Side-chain replacements in a nanobody designed against a STAS/SEC14 domain-containing protein

The target was a STAS/SEC14 domain-containing protein from an uncultured Sphingomonas species. The site spanned strands, a helix and adjoining loops, where acidic residues lay among nonpolar ones.

Target sequence: MPAAQDQPSFHFDVDVDLGVLCVTLRGFWTLETVERYTAALLAHAAVRASDPPLQGVLTDLRAAHLHRATVERALAEFHRRHAPRIARLAVVVRSSLEAEQAFRISVAEETRSFATVEAALQWLA

Starting nanobody: QVQLVETGGGSVQAGDSLTLSCAASERLSNLFRIGWYRQVPGKEREPVAALTIVVDKTNYADSVEGRFTISRDNAKNTMYLRMSSLKPEDTAVYYCAAKTTFLGSSEYDYWGQGTQVTVSS

Predicted complex (target, then binder):
Amino acid sequence: MPAAQDQPSFHFDVDVDLGVLCVTLRGFWTLETVERYTAALLAHAAVRASDPPLQGVLTDLRAAHLHRATVERALAEFHRRHAPRIARLAVVVRSSLEAEQAFRISVAEETRSFATVEAALQWLA
Amino acid sequence: QVQLVETGGGSVQAGDSLTLSCAASERLSNLFRIGWYRQVPGKEREPVAALTIVVDKTNYADSVEGRFTISRDNAKNTMYLRMSSLKPEDTAVYYCAAKTTFLGSSEYDYWGQGTQVTVSS
Repeated sequence: MPAAQDQPSFHFDVDVDLGVLCVTLRGFWTLETVERYTAALLAHAAVRASDPPLQGVLTDLRAAHLHRATVERALAEFHRRHAPRIARLAVVVRSSLEAEQAFRISVAEETRSFATVEAALQWLA
Repeated sequence: QVQLVETGGGSVQAGDSLTLSCAASERLSNLFRIGWYRQVPGKEREPVAALTIVVDKTNYADSVEGRFTISRDNAKNTMYLRMSSLKPEDTAVYYCAAKTTFLGSSEYDYWGQGTQVTVSS
């Protein structure tokens, strides 16, 4: 059995060879988690202001629990107000419920869900 | 653990070609990315070329683009770097490196011992 993954967390990394921002979400999120996440996203975007544009974003949700409604709304609101234009967002999920929630949060021009990171990367490439 | 062994280094003249090999201790399909770095003494290692296996995508440093080509032989678990139109500034120790996962640490996990390439005027 893998270690328990209920502790809320997130991680960002840019794969410079693919031009993809990789986002991993874990655990059961609270509004406090959203505040830390959105602050980190804004700081990351500021650091990247002079970097080449990204080809897309991959968000791995397989270790995250489905967000409660308040968290979903806060994320959707943040993305609507602050997210840069993103042509493609791939979400990696365990179920259609997680995919549907991600679609409601997303502001990308094109959002698709995948069961594996490999399939998501193949679509983004 | 993945072991990487570089071969094919040597001394050549400007304008010559040389092919480096990187033999991996496991199937290339088990890797996420395999690539080449180079290092001149006193400087940091710099990326040269990379192959992202899962999407079969190559990337090259600006300084080598058009002159160097990555290829692979999956049956031999080996990646190649064909270097043509070599210049004295290509002189360096060339390292093979591999990363096994996309997520997690961004750095390469495994490195070879290096092979010297020397390009004379």

All structures and binding outcomes described here were computed rather than measured. Numbering is sequential along each chain and follows no antibody scheme. Replaced residues belong to the binder's complementarity-determining regions (CDRs), and the residues they contact belong to the target. Each mutant was compared with the parent sequence, meaning the best design at that point, and its replacements were carried forward only where stated.

1. Phe32Glu and Arg33Asp altered CDR1, where Phe32 had rested on target Leu121 and Arg33 had formed salt bridges with Asp15 and Asp17. Versus the parent sequence, the mutant was predicted to bind far worse. No reliable binding geometry emerged. Two new carboxylates probably turned attraction to the target's aspartates into repulsion.

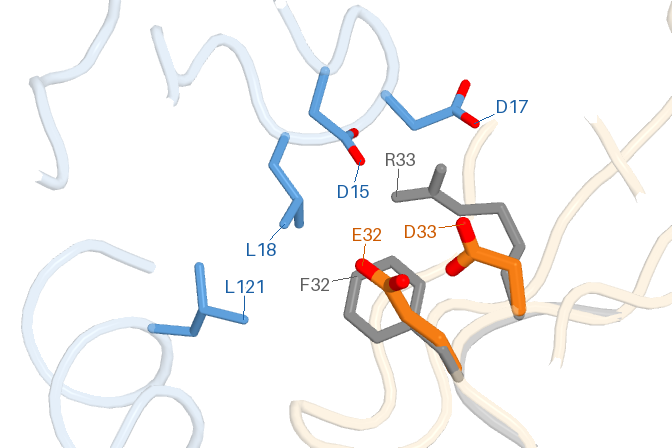
Arg33Asp and Phe32Glu laid onto the earlier pose near target Asp15, Asp17 and Leu121, with old side chains gray, new ones orange and target residues blue. Here and below, any dashes link polar atoms that lie close in one sampled model; the description keeps to bonds found in a majority of the models.

2. Asn59His in CDR2 accompanied Ser106Thr in CDR3. Asn59 had packed against target Asp17 and hydrogen-bonded to its backbone, while Ser106 had grazed Asp13. The prediction classified this mutant as affinity-reducing. Its placement was uncertain, but the bulkier histidine may have failed to reproduce the amide's hydrogen bond.

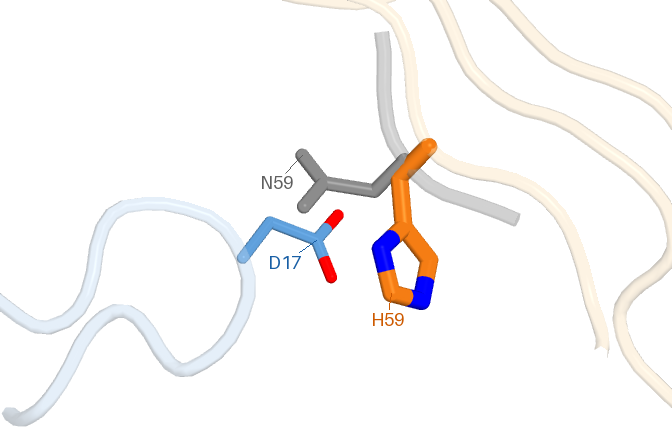
Asn59His beside target Asp17.

3. Val55Asn and Phe102Leu changed two nonpolar contacts. Val55 in CDR2 had lain against target Leu121, Gln122 and Ala125, and Phe102 in CDR3 against Asp15, Cys22, Leu58, Val117 and Leu121. In predicted binding, the mutant greatly underperformed the parent sequence. The complex could not be modelled with confidence. Polar asparagine plausibly suited the nonpolar patch poorly, although the smaller leucine may have contributed.

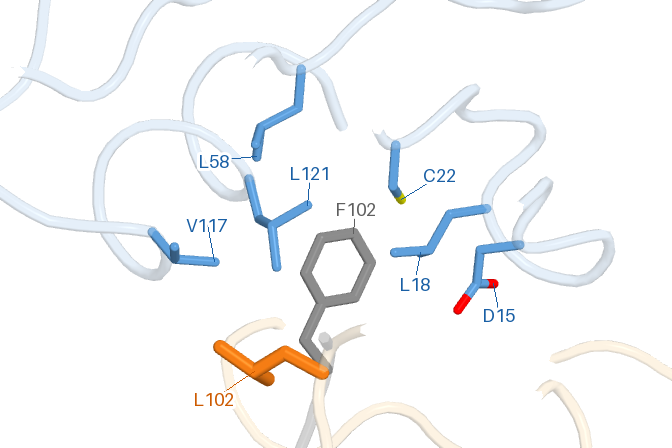
Phe102Leu laid onto the earlier pose, with target Cys22, Leu58, Val117 and Leu121.

4. Arg33Val replaced the salt-bridge partner of target Asp15 and Asp17, and Thr52Tyr replaced a CDR2 residue touching Leu18. The mutant was expected to bind far less readily. No dependable pose was found. Valine cannot pair with the aspartates, and tyrosine may have crowded Leu18.

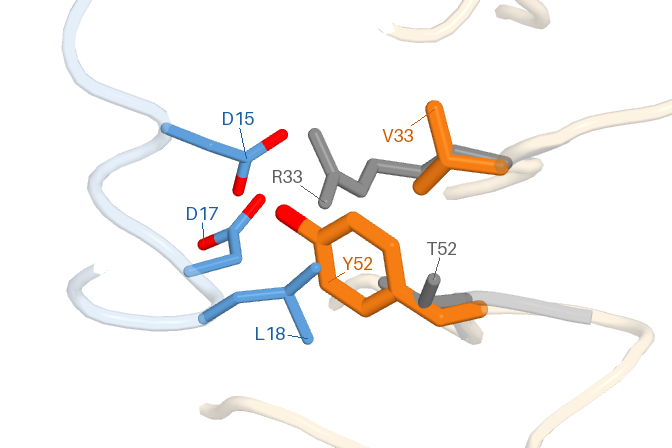
Thr52Tyr and Arg33Val laid onto the earlier pose, with target Asp15, Asp17 and Leu18.

5. Val54Asn and Lys57Arg both lay in CDR2. Val54 had touched target Glu118 and made a backbone hydrogen bond to Gln122, while Lys57 had hydrogen-bonded to the Asp17 backbone. The predicted change in binding was negligible. Asn54 kept both contacts and added hydrogen bonds to Gln122 and the Glu118 backbone. Arg57 traded Asp17 for Leu18, and binder Phe102 left Leu58, so gains and losses may have cancelled.

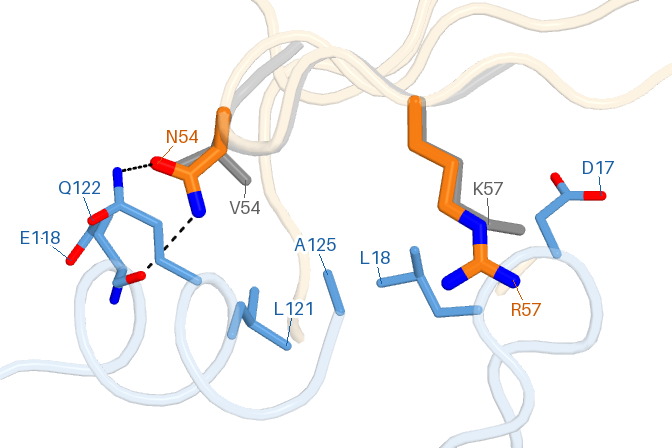
Val54Asn and Lys57Arg with target Asp17, Leu18, Glu118 and Gln122.

6. Phe102Ser and Leu103Pro altered CDR3, where Phe102 had covered the patch around target Cys22 and Leu103 had touched Asp60. Predicted binding improved, and the mutant became the parent sequence. Ser102 made no lasting contact, but Pro103 took over much of the phenylalanine's site, meeting Asp15, Cys22, Val117 and Leu121. Binder Gly104 gained a backbone hydrogen bond to Asp15. Proline's restricted backbone may have held the loop in a suitable shape.

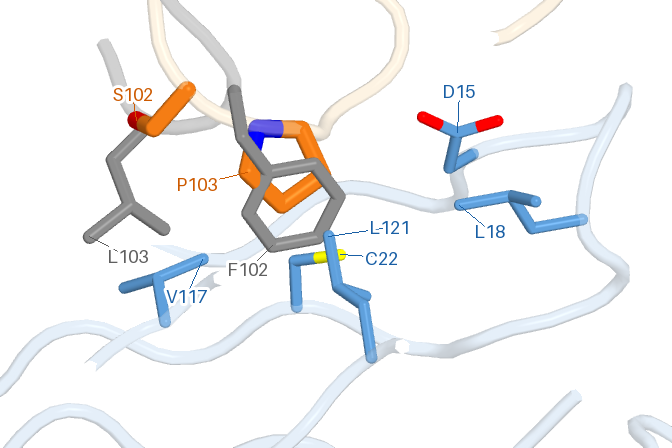
Leu103Pro and Phe102Ser, the old binder laid onto the new pose, with target Asp15, Cys22, Val117 and Leu121.

7. Pro103Met replaced the proline on the target's Cys22 patch, and Ser105Lys a CDR3 residue that had brushed Asp13. Versus the parent sequence, the mutant was predicted to bind worse. Met103 reached Cys22, Leu58 and Val117, Lys105 remained peripheral, and binder Gly104 lost its bond to Asp15. Nonpolar bulk apparently did not substitute for proline's shape.

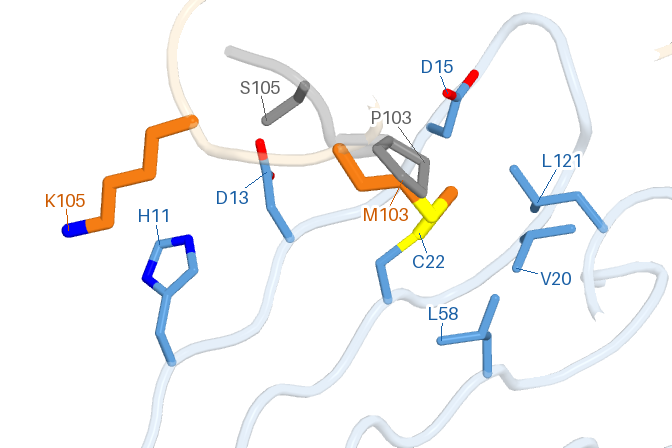
Pro103Met and Ser105Lys with target Asp13, Asp15, Cys22 and Leu58.

8. Arg33Lys exchanged the cation facing target Asp15 and Asp17, and Ser102Trp replaced a residue with no stable partner. The mutant was classified as affinity-enhancing in the prediction and became the parent sequence. Lys33 kept both salt bridges. Trp102 hydrogen-bonded to Asp13 and lay across Asp13, Val14, Asp15, Val20, Cys22 and Leu121. Binder Pro103 shifted from Val117 and Leu121 toward Asp13, and Phe32 from Leu121 to Asp15. The broad indole may have buried more surface, but neither replacement was tested alone.

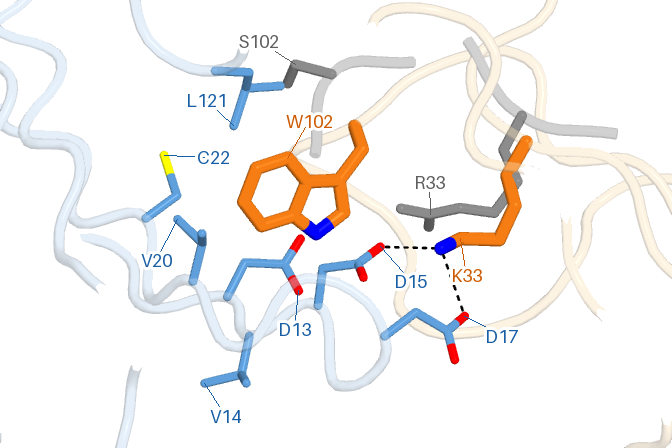
Ser102Trp and Arg33Lys with target Asp13, Asp15, Asp17, Cys22 and Leu121.

9. Phe32Leu and Val54Thr replaced, respectively, a ring lying on target Asp15 and a residue contacting Glu118 and Gln122. The mutant was expected to bind far less readily. Thr54 preserved the valine's contacts, whereas Leu32 found no steady partner. Binder Trp102 gained Leu58 but lost Asp13 and Val14. An aromatic ring at position 32 may have supported both its own contact and the placement of CDR3.

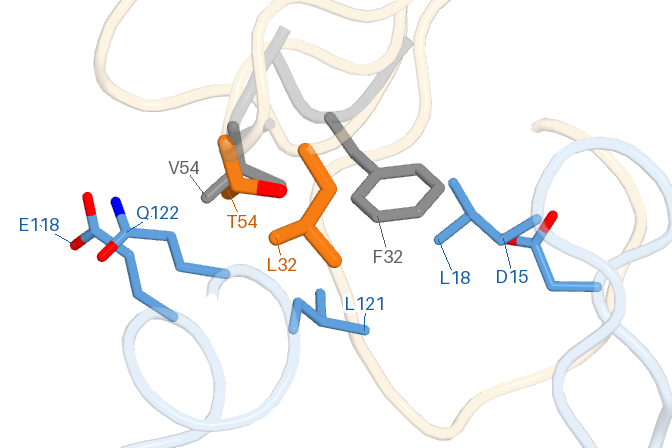
Val54Thr and Phe32Leu with target Asp15, Glu118 and Gln122.

10. Val55Ile enlarged the residue against target Leu121, Gln122 and Ala125, while Trp102Phe reduced the ring spanning Asp13, Cys22 and their neighbors. The computed change in binding was negligible. Ile55 exchanged Ala125 for Leu18. Phe102 lost Val14, Val20 and the Asp13 hydrogen bond but kept the other contacts. New packing by binder Lys57 against Leu18 and Ala125 may have compensated.

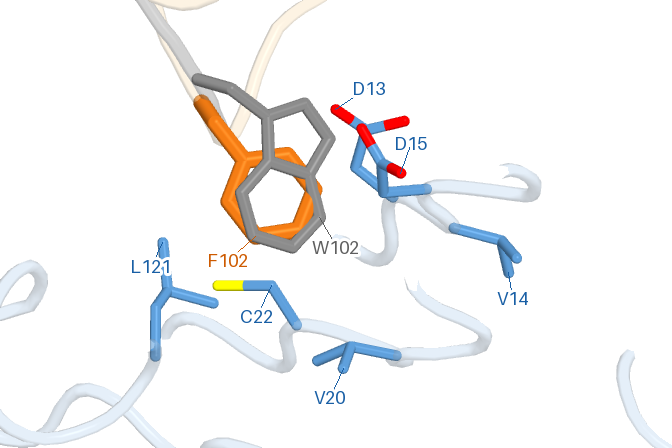
Trp102Phe with target Asp13, Val14, Val20 and Cys22.

11. Phe32Tyr added a hydroxyl to the ring on target Asp15, and Tyr108Lys replaced a CDR3 residue that had skimmed Asp17. Predicted binding improved, and both replacements entered the parent sequence. Tyr32 hydrogen-bonded to Asp15, while Lys108 made no persistent contact. Binder Trp102 left Asp13 and reached Leu58 and Asp60, Val54 gained Leu121, and Thr52 drew back from Leu18. The new hydrogen bond was a likely contributor, though added positive charge near an acidic site could also have helped.

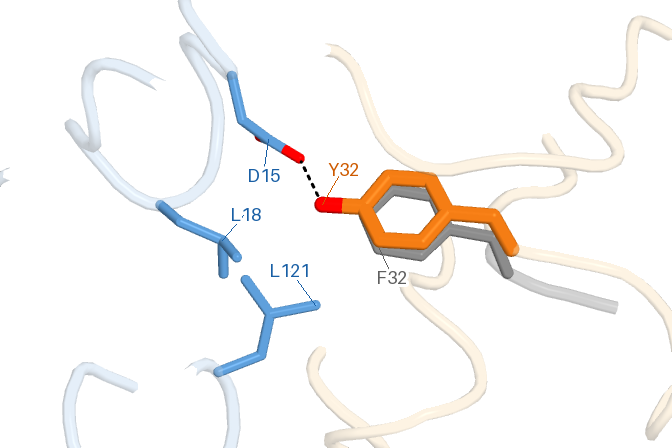
Phe32Tyr with target Asp15, Leu18 and Leu121.

12. Val55Ala shortened the side chain on target Leu121, Gln122 and Ala125, and Gly104Met replaced a glycine whose backbone by then hydrogen-bonded to Thr24. Versus the parent sequence, the mutant was predicted to bind worse. Ala55 only grazed Leu18 and Ala125, Met104 touched Thr24 without the hydrogen bond, and binder Val54 lost its bond to Gln122. Alanine was probably too small to fill the valine's place.

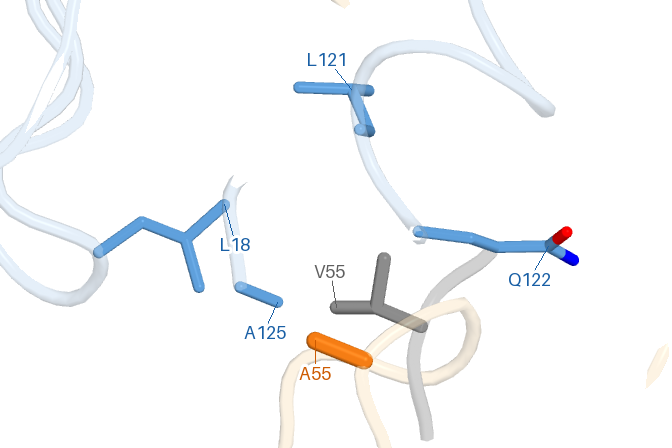
Val55Ala with target Leu18, Leu121, Gln122 and Ala125.

13. Tyr32Arg replaced a hydrogen-bond donor to target Asp15, and Thr52Ser a residue in marginal contact with Asp15, Asp17 and Leu18. The prediction classified the mutant as strongly affinity-reducing. No trustworthy complex was obtained. Although its charge complemented the site, flexible arginine may have been unable to stand in for the ring.

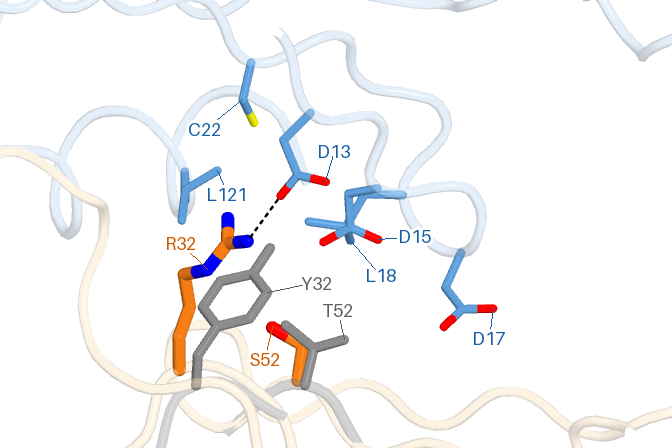
Tyr32Arg and Thr52Ser with target Asp15, Asp17 and Leu18.

14. Trp102Phe and Pro103Leu restored the starting CDR3 pair. Trp102 had contacted target Cys22, Leu58, Asp60 and Val117, and Pro103 had touched Asp13, Asp15 and Cys22 while making a backbone hydrogen bond to His11. In predicted binding, the mutant fell far short of the parent sequence. Phe102 met Asp15, Cys22 and Leu121, and Leu103 met Cys22, Asp60 and Val117. Hydrogen bonds from binder positions 57, 103 and 104 disappeared. Because Phe102 had been tolerated in mutant 10, losing proline was the likelier cause.

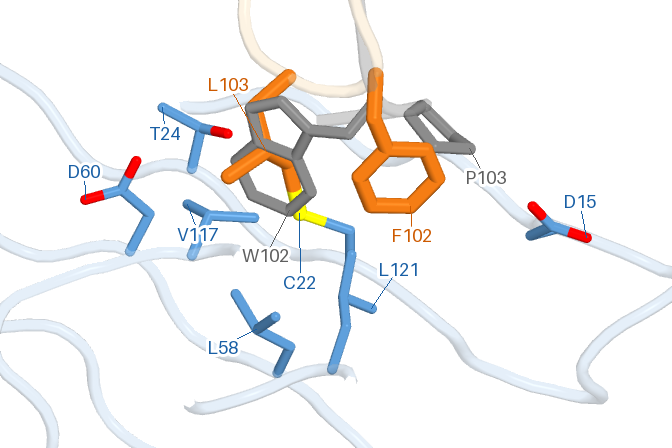
Trp102Phe and Pro103Leu with target Cys22, Leu58, Asp60 and Val117.

15. Val55Ala and Pro103Ile replaced the valine beside target Leu121 and the proline bonded to His11. The mutant was expected to bind far less readily. Ala55 scarcely reached the valine's former partners, and Ile103 lay against His11, Cys22 and Val23. Binder positions 57, 103 and 104 again lost their hydrogen bonds, suggesting that CDR2 and CDR3 had loosened together.

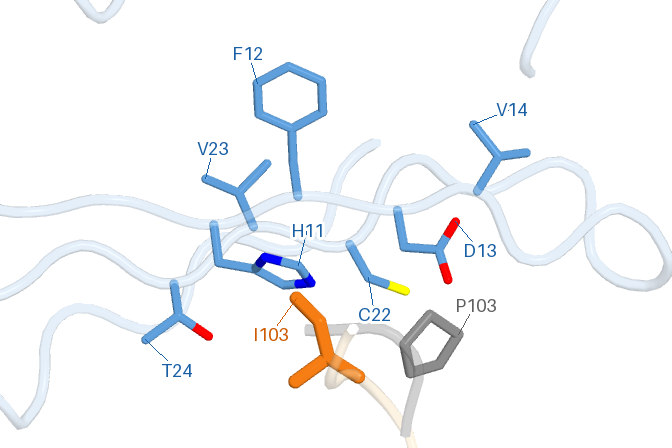
Pro103Ile with target His11, Cys22 and Val23.

16. Tyr32Arg was paired with Ser106Ala, replacing the ring bonded to target Asp15 and a serine lightly touching His11. The predicted change in binding was a large decrease. The bound arrangement remained unresolved, but the resemblance to mutant 13 pointed to their shared replacement, Tyr32Arg.

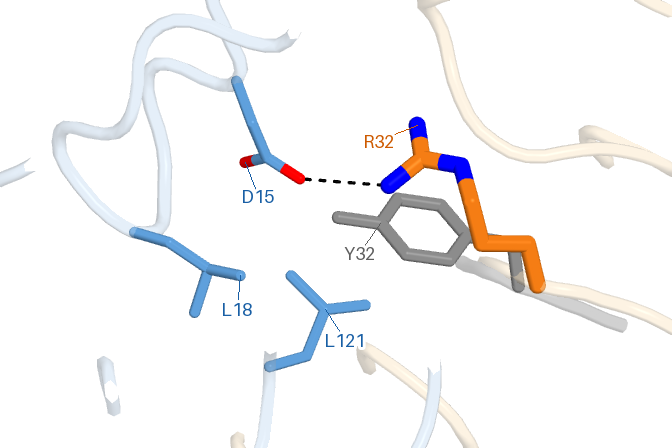
Tyr32Arg with target Asp15, Leu18 and Leu121.

17. Tyr32Phe and Pro103Leu reverted residues that had hydrogen-bonded to target Asp15 and His11, respectively. Predicted binding worsened greatly. Phe32 rested on Leu121, and Leu103 on His11, Phe12 and Cys22. Both hydrogen bonds vanished, as did backbone bonds from binder Val54, Gly104 and Ser105. The missing hydroxyl and a reshaped CDR3 may both have contributed.

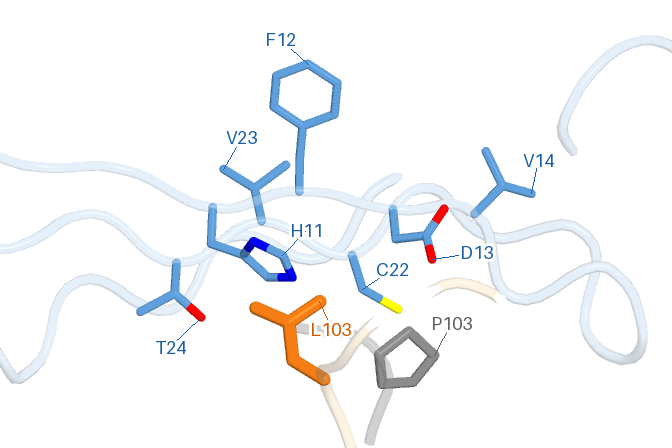
Pro103Leu with target His11, Phe12 and Cys22.

18. Val54Tyr replaced a residue contacting target Glu118, Leu121 and Gln122, and Gly104Thr the glycine bonded to Thr24. Predicted binding held about level. Tyr54 retained Glu118 and Gln122, while Thr104 merely brushed His11 and Thr24. CDR3 lost its backbone bonds to His11 and Thr24, so these were apparently dispensable here. New packing by binder Thr52 and Val55 against Leu18, and by Ser105 against His11, may have offset the loss.

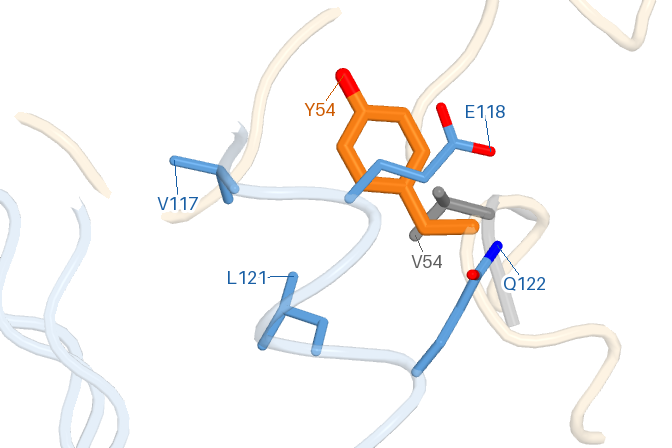
Val54Tyr with target Glu118, Leu121 and Gln122.

The best design overall was mutant 11, which differed from the start by Phe32Tyr, Arg33Lys, Phe102Trp, Leu103Pro and Tyr108Lys. It was predicted to bind far better than the starting nanobody, and its interface was modelled with confidence.

Final sequence: QVQLVETGGGSVQAGDSLTLSCAASERLSNLYKIGWYRQVPGKEREPVAALTIVVDKTNYADSVEGRFTISRDNAKNTMYLRMSSLKPEDTAVYYCAAKTTWPGSSEKDYWGQGTQVTVSS

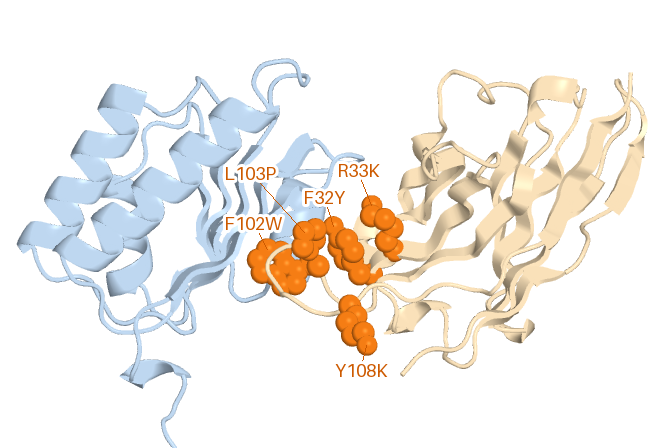
The final complex, with the target pale blue, the binder pale orange and side chains differing from the start shown as orange spheres.

Because replacements came in pairs, individual preferences remained inferences. Opposite target Asp15 and Asp17, the predictions favored an aromatic residue at binder position 32, preferably tyrosine, and lysine or arginine at 33, with Asn59 bonding to the Asp17 backbone. Against target Leu121 and Gln122, they favored a branched nonpolar residue, valine or isoleucine, at binder position 55. Around target Cys22, they favored tryptophan or phenylalanine at binder position 102, followed by proline at 103. Binder positions 54, 57 and 104 accepted some variation. The predictions argued against nonaromatic residues at 32, even positively charged ones, loss of the cation at 33, small or polar residues at 55, and exchange of Pro103 for a larger nonpolar side chain.